Student: What is the starting design, and how does it sit on its target?

The target, a fibronectin type-III domain-containing protein from a candidate division KSB1 bacterium: MAMKRAAGLAILLAGCVTVTHVRDVLELPPPQQVQSRREGNTATIFWQAGAENRQADFDGYLLYVSPRSLATAPLRDMPAPIVIAKGLTEHTIVIGDSLPLFIHVRSRAGRNKISLPSLPELIIK

The starting 77-residue minibinder: MSEKDRKKFLKDWEKLEKKYGNDPEKHRKEARKLIKKTYKKFGGGGAESEEEDDENFADFQTKMYAMGYPYARAQAA

Structure prediction before any mutation:
């Protein structure tokens, strides 16, 4: 009996992965002036839209929030981002007692393009 | 990369900021060229597939851009 398990692989994993085959992070500019404002136990992260809007396939942003710095982390170690629809330049998170938080935003476009992280890394203390 | 190599990269980066600081598109193109040249010397050669090499290069771009950012931003302000 030489039956191969052809059906048991991979397909379920594709639906859960936010990281794709990133080839280059310099063609798509990152968002500018990523800042936060805090109100009680929430923080609103906001930024300015820029030249990324002129890309024909621009598709919003990816917001990364982490309890540790992501400044030197490779793409494969990035947490799942919060997906921000195009046309939006802010997002509110509940921070509770989960401080410090390290935050950056990337622009996103079709065909698996993402930008550099916004610089400098934002820290909510 | 050695500390000597990092210092040389930052000098080359500073020249790009001075020359192309007013032209963001050209600056990105020249920065990419500098980073790709540096990657070929020090960063490549361990990938088992084209996809892995692409991802390694993207990570290298991120590291090199972050390294150059503080030095260049002080002059622009």
């Amino acid at each position: 009996m030489a039956m191969k398990r052809a059906a048991g692989l991979a397909i379920l994993l594709a639906g859960c992965v936010t990281v794709t085959h990133v080839r280059d992070v310099l063609e798509l500019p990152p968002p500018q002036q990523v800042q936060s404002r805090r109100e009680g136990n929430t923080a609103t992260i906001f930024w300015q839209a820029g030249a990324e809007n002129r890309q024909a396939d621009f598709d919003g942003y990816l917001l990364y929030v982490s309890p540790r710095s992501l400044a030197t982390a490779p793409l494969r170690d990035m947490p799942a981002p919060i997906v921000i629809a195009k046309g939006l330049t802010e997002h509110t998170i509940v921070i509770g007692d989960s401080l410090p938080l390290f935050i950056h935003v990337r622009s996103r476009a079709g065909r698996n393009k993402i930008s550099l992280p916004s610089l400098p890394e934002l820290i909510i203390k | 990369m050695s500390e000597k190599d990092r210092k040389k990269f930052l000098k080359d980066w500073e020249k790009l900021e001075k020359k192309y600081g007013n032209d963001p598109e050209k600056h990105r193109k020249e920065a990419r060229k500098l980073i790709k040249k540096t990657y070929k010397k020090f960063g490549g050669g361990g990938a088992e597939s084209e996809e892995e090499d692409d991802e390694n290069f993207a990570d290298f771009q991120t590291k090199m851009y972050a390294m150059g950012y503080p030095y260049a931003r002080a002059q622009a302000a």

Tutor: All structures and binding effects here are computed predictions, not experimental findings. The binder rests mainly against target loops. Its third helix runs past the target's His21 to Leu26, Pro74, Leu75, Leu116 and Pro117. From the second helix, binder Arg32 forms a salt bridge with target Asp24.

Student: What does the first round, Gln61→Met/Tyr69→Asp, do to binding?

Tutor: It is predicted to impair binding. In the binder's third helix, Gln61 hydrogen-bonds to target Asp24 and the Val25 backbone, while the loop residue Tyr69 rests on target Leu119. Methionine cannot replace those bonds, and aspartate suits a leucine neighbour poorly. Either could be responsible, and the variant has no reliable placement to inspect.

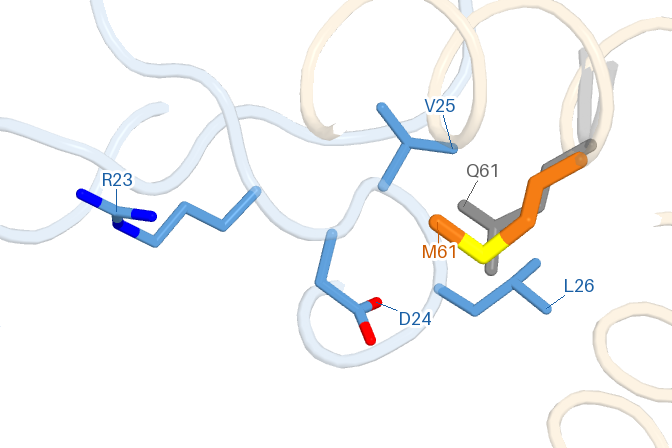
Gln61→Met near target Asp24, Val25 and Leu26, with the old side chain gray, the new one orange and target residues blue. Only one of the repeated predictions is pictured each time, with dashes for its possible hydrogen bonds; the text goes by what most predictions agree on, which may be fewer bonds.

Student: Is Lys40→Glu worth synthesizing for tighter binding?

Tutor: Probably not; predicted binding looks unchanged. Neither side chain at this second-helix position keeps contact with the target, which may be why reversing the charge matters so little.

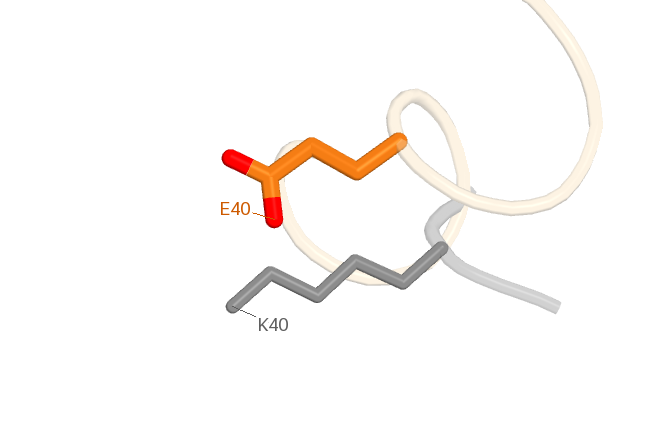
Lys40→Glu, with no target residue close enough to draw.

Student: How does Ala58→Lys/Tyr69→Trp look?

Tutor: Very poor; modelled binding deteriorates sharply, leaving no trustworthy arrangement. Binder Ala58, in the third helix, just grazes target Val22, Asp24, Val25 and Leu75. A long, charged lysine may not fit that mostly nonpolar spot, though the bulkier tryptophan near target Leu119 could also contribute.

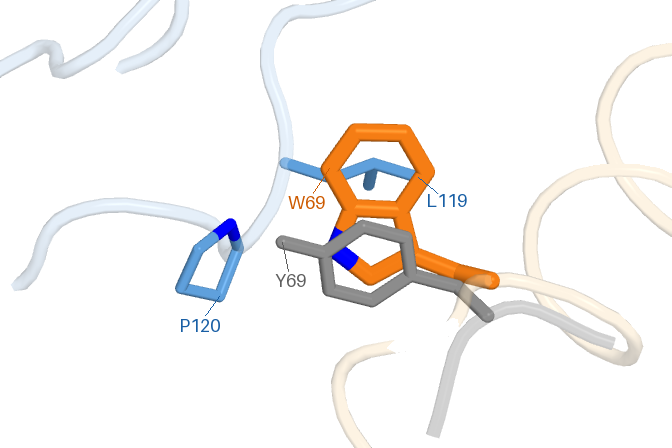
Tyr69→Trp near target Leu119 and Pro120, with the variant overlaid on the earlier design's pose.

Student: Does Ala58→Leu/Tyr69→Lys disrupt association with the target?

Tutor: Yes, the prediction is severe disruption, again without a settled position. Leucine matches the nonpolar surroundings of binder position 58, so size may be the difficulty there. But lysine also removes the ring lying against target Leu119, and the two effects cannot be separated.

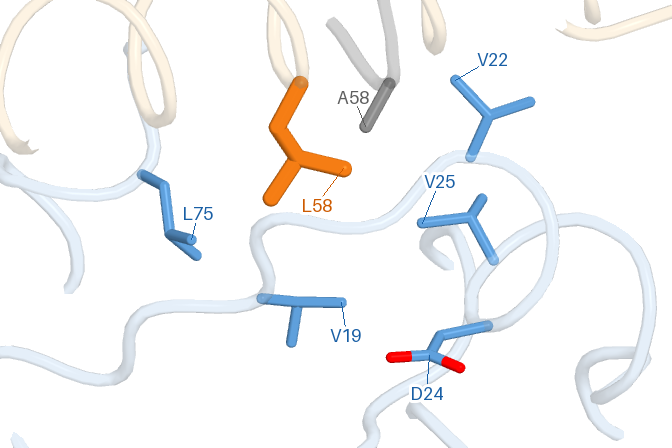
Ala58→Leu among target Val19, Val22, Asp24, Val25 and Leu75.

Student: Explain what Glu55→Ile/Gln61→Lys does.

Tutor: It greatly impairs predicted binding. Binder Glu55, in the third helix, only brushes target Val19, Thr20, Val22 and Leu75. Isoleucine offers no side-chain hydrogen bonds there, and lysine gives up the amide with which Gln61 engages target Asp24 and Val25. Both are plausible causes, but the complex is too uncertain to say more.

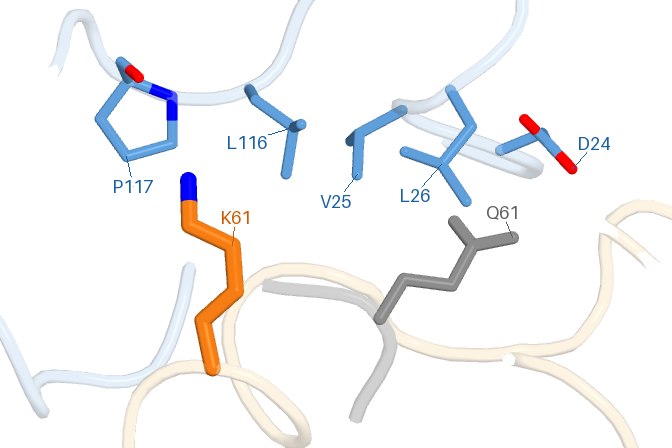
Gln61→Lys near target Asp24, Val25 and Leu26, with the variant superimposed on the earlier design's pose.

Student: Would Arg32→Asp/Glu51→Thr be worth making?

Tutor: No, it is expected to bind far worse, and no dependable binding geometry emerges. Aspartate puts a negative charge where binder Arg32 pairs with target Asp24, which probably turns attraction into repulsion. The shorter threonine may also lose the hydrogen bond from Glu51, in the third helix, to target His21.

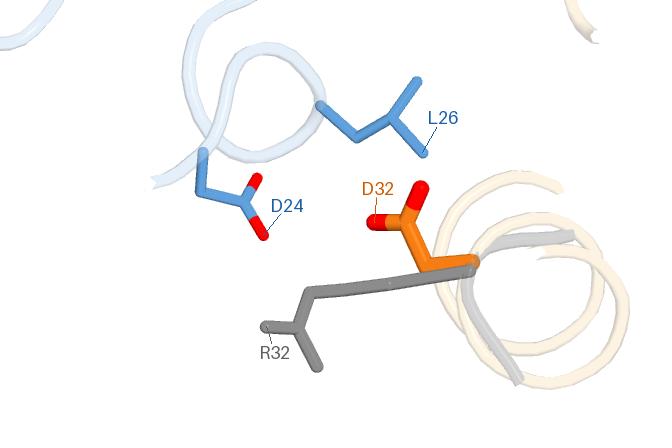
Arg32→Asp near target Asp24 and Leu26, with the variant laid over the earlier design's pose.

Student: How does Glu55→Asn/Lys63→Arg look for binding?

Tutor: Promising: predicted binding improves, and this becomes the running best. Where glutamate barely reached, Asn55 hydrogen-bonds to the target backbone at Thr20 and Val22 and packs against Leu75. An amide can both donate and accept hydrogen bonds, which suits exposed loop backbone. Binder Asp54 also gains a hydrogen bond to target His21, and Ala58 settles against target Val22. Binder position 63 has no lasting contact before or after, so Asn55 is the likelier cause, though it is not tested alone.

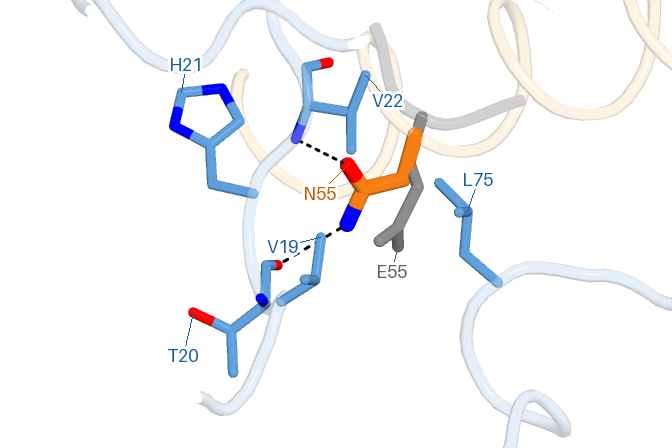
Glu55→Asn beside target Thr20, His21, Val22 and Leu75.

Student: Does adding Ala66→Ile disrupt association?

Tutor: No, modelled association is essentially unaffected. Late in the binder's third helix, isoleucine packs against target Ala71, which alanine only skims. The extra contact brings no clear benefit, so the mutation is not kept.

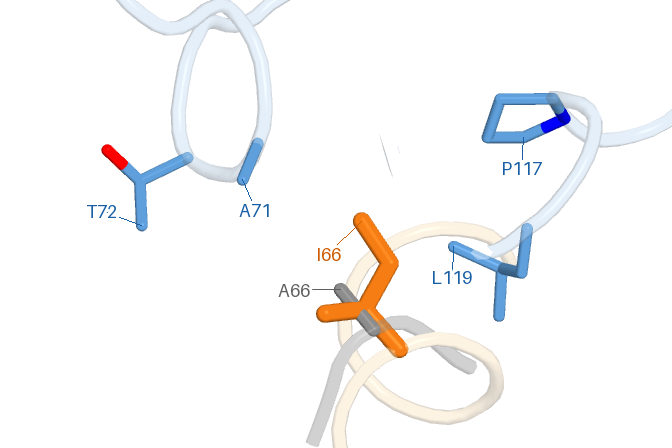
Ala66→Ile near target Ala71, Thr72, Pro117 and Leu119.

Student: What does Thr62→Ile do?

Tutor: It leaves predicted binding about the same. This third-helix position trades target Pro117 for Val25 and Leu75 as the binder shifts. Binder Glu50 gains a salt bridge to target Arg23, and Arg32 and Gln61 pack against target Asp24, but Asp59 loses target Pro74. The gains and losses may cancel, and threonine stays.

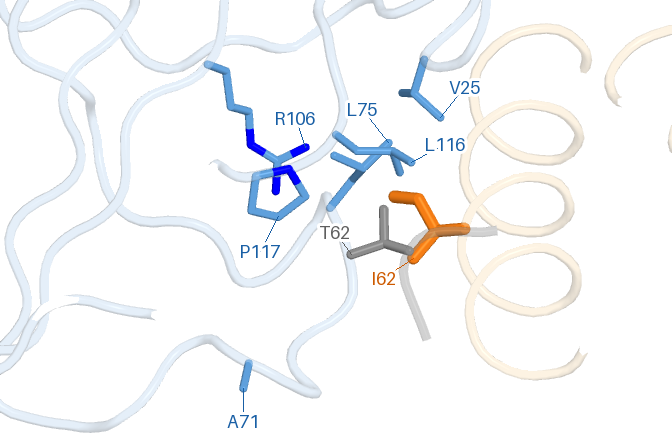
Thr62→Ile among target Val25, Leu75, Leu116 and Pro117.

Student: Is Arg28→Phe a good candidate for tighter binding?

Tutor: No, it is predicted to bind worse. Binder Arg28, in the second helix, lightly touches target Leu26 and Glu27; phenylalanine only grazes Leu26. Losing a positive charge near Glu27 is a plausible reason, even without a salt bridge.

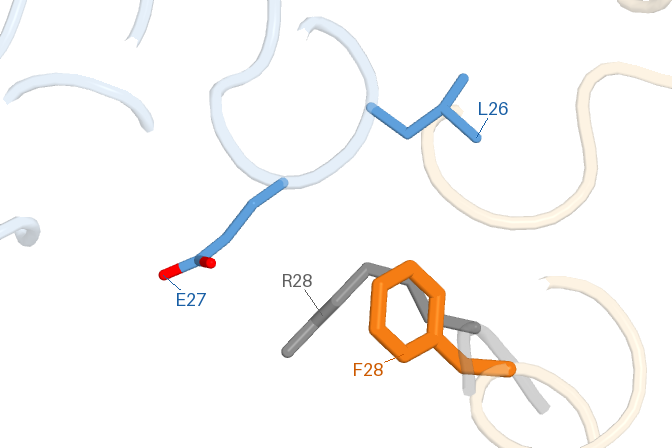
Arg28→Phe beside target Leu26 and Glu27.

Student: How about Ala66→Ile/Tyr69→Phe?

Tutor: Unremarkable, with computed binding unchanged, so neither is kept. Ile66 now packs against target Ala71 and Pro117, while binder Arg32 loses contact with target Leu26. In the running best, Tyr69 no longer touches the target steadily, and phenylalanine doesn't either, so the hydroxyl seems dispensable.

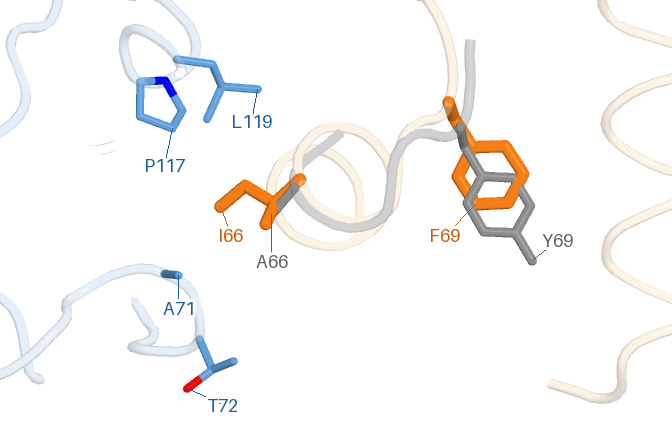
Ala66→Ile/Tyr69→Phe near target Ala71, Thr72, Pro117 and Leu119.

Student: Does Arg32→Tyr disrupt association?

Tutor: Yes, it is predicted to weaken. Tyrosine lies against target Asp24 but loses arginine's salt bridge and its contact with target Leu26. The binder shifts, and its Arg28 gains a hydrogen bond to the backbone of target Glu27, apparently too little to compensate.

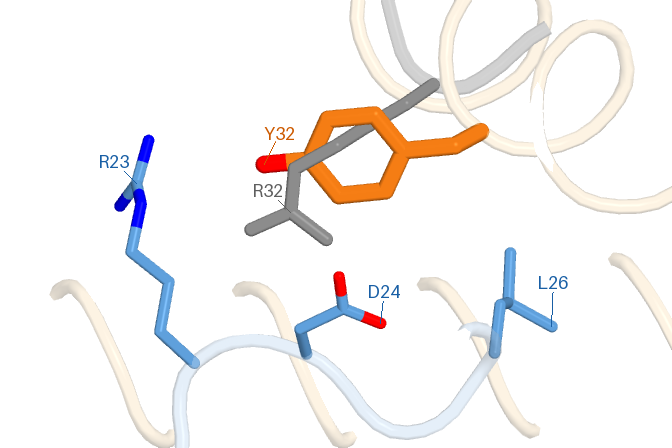
Arg32→Tyr near target Arg23, Asp24 and Leu26.

Student: Explain the effect of Arg32→Leu/Tyr71→Leu.

Tutor: The pair enhances predicted binding and becomes the running best. Leu32 keeps the contact with target Leu26 but gives up the salt bridge. In the binder's loop after the third helix, Tyr71 presses against target Leu26 and Leu116, whereas Leu71 hardly reaches them. Binder Ala72 now meets target Pro30, Gln75 replaces Gln61 against target Leu26, and Glu50 pairs with target Arg23. The smaller residue at 71 may let the tail settle, but this round cannot divide the credit.

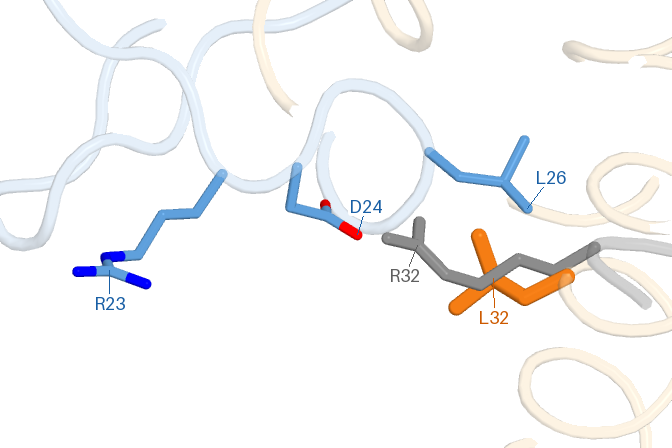
Arg32→Leu near target Arg23, Asp24 and Leu26.

Student: Is the reversal, Leu32→Arg, worth synthesizing?

Tutor: Yes, likely worth it: predicted binding improves, giving a new running best. In place of leucine's contact with target Leu26, arginine restores the salt bridge to Asp24 and hydrogen-bonds to the Arg23 backbone. That seems to outweigh losing binder Glu50's salt bridge and Gln75's contacts with target Leu26. This design differs from the Glu55→Asn/Lys63→Arg variant only by Tyr71→Leu, so that mutation is favorable in its own right.

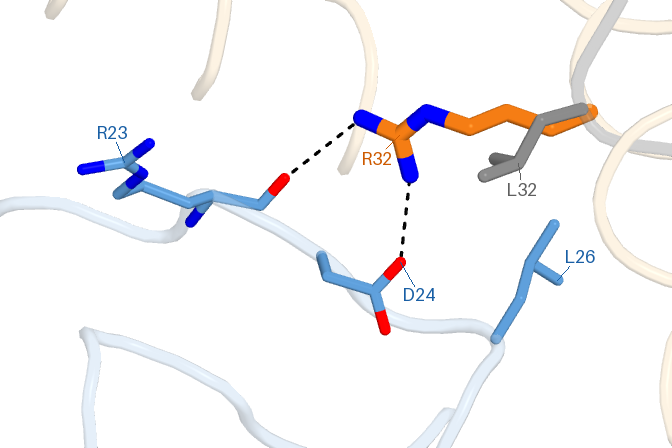
Leu32→Arg near target Arg23, Asp24 and Leu26.

Student: How does Thr62→Val look?

Tutor: Unremarkable; modelled binding holds level, and threonine stays. The two side chains have similar shapes and both rest on target Pro117, suggesting that the hydroxyl contributes little.

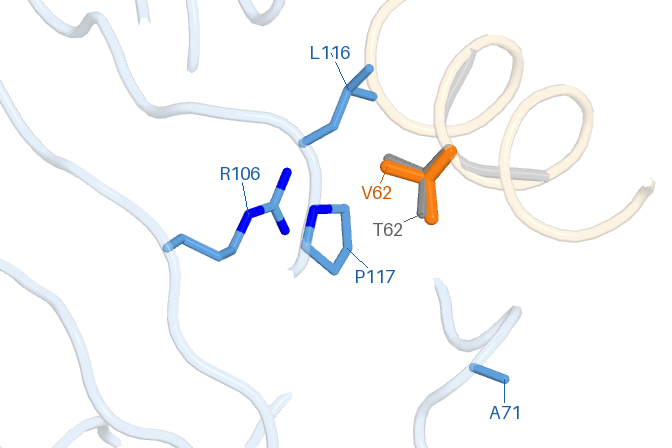
Thr62→Val near target Ala71, Arg106, Leu116 and Pro117.

Student: Does Arg28→Glu disrupt association?

Tutor: Yes, predicted association is badly disrupted, with no convincing placement. Binder Arg28 by now packs against target Glu27, so glutamate would bring like charges together. That fits the smaller setback with neutral phenylalanine.

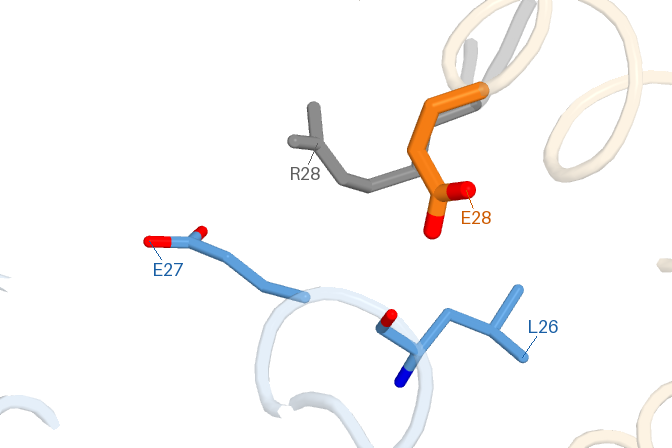
Arg28→Glu beside target Leu26 and Glu27, with the variant overlaid on the earlier design's pose.

Student: Which design comes out best overall?

Tutor: The one carrying Glu55→Asn/Lys63→Arg/Tyr71→Leu. Its predicted binding is far better than the start's, and its interface is modelled with confidence.

Its sequence: MSEKDRKKFLKDWEKLEKKYGNDPEKHRKEARKLIKKTYKKFGGGGAESEEEDDNNFADFQTRMYAMGYPLARAQAA

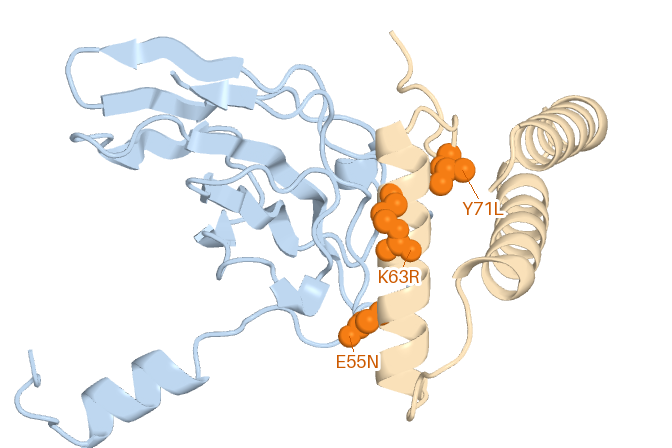
The whole final complex, with the target pale blue, the binder pale orange and side chains that differ from the start as orange spheres.

Student: So what does this target want from a binder?

Tutor: The predictions favor arginines at binder positions 28 and 32, facing target Glu27 and Asp24. Along the third helix, they favor polar groups that meet the target's loop: Asp54 at His21, and Asn55 at the Thr20 and Val22 backbone. Binder Asp59 bonds to the backbone of target Leu75, while Ile35 covers target Leu26 and Tyr65 covers Leu116, Pro117 and Leu119, though these binder positions are never varied. Position 62 accepts threonine, valine or isoleucine, and leucine is preferred to tyrosine at 71.

Avoid acidic or aromatic replacements for the arginines at 28 and 32. Keeping Ala58 small and retaining Gln61 looks prudent, although that evidence comes only from paired mutations. Extra nonpolar bulk at 62 or 66 adds contacts without improving predicted binding.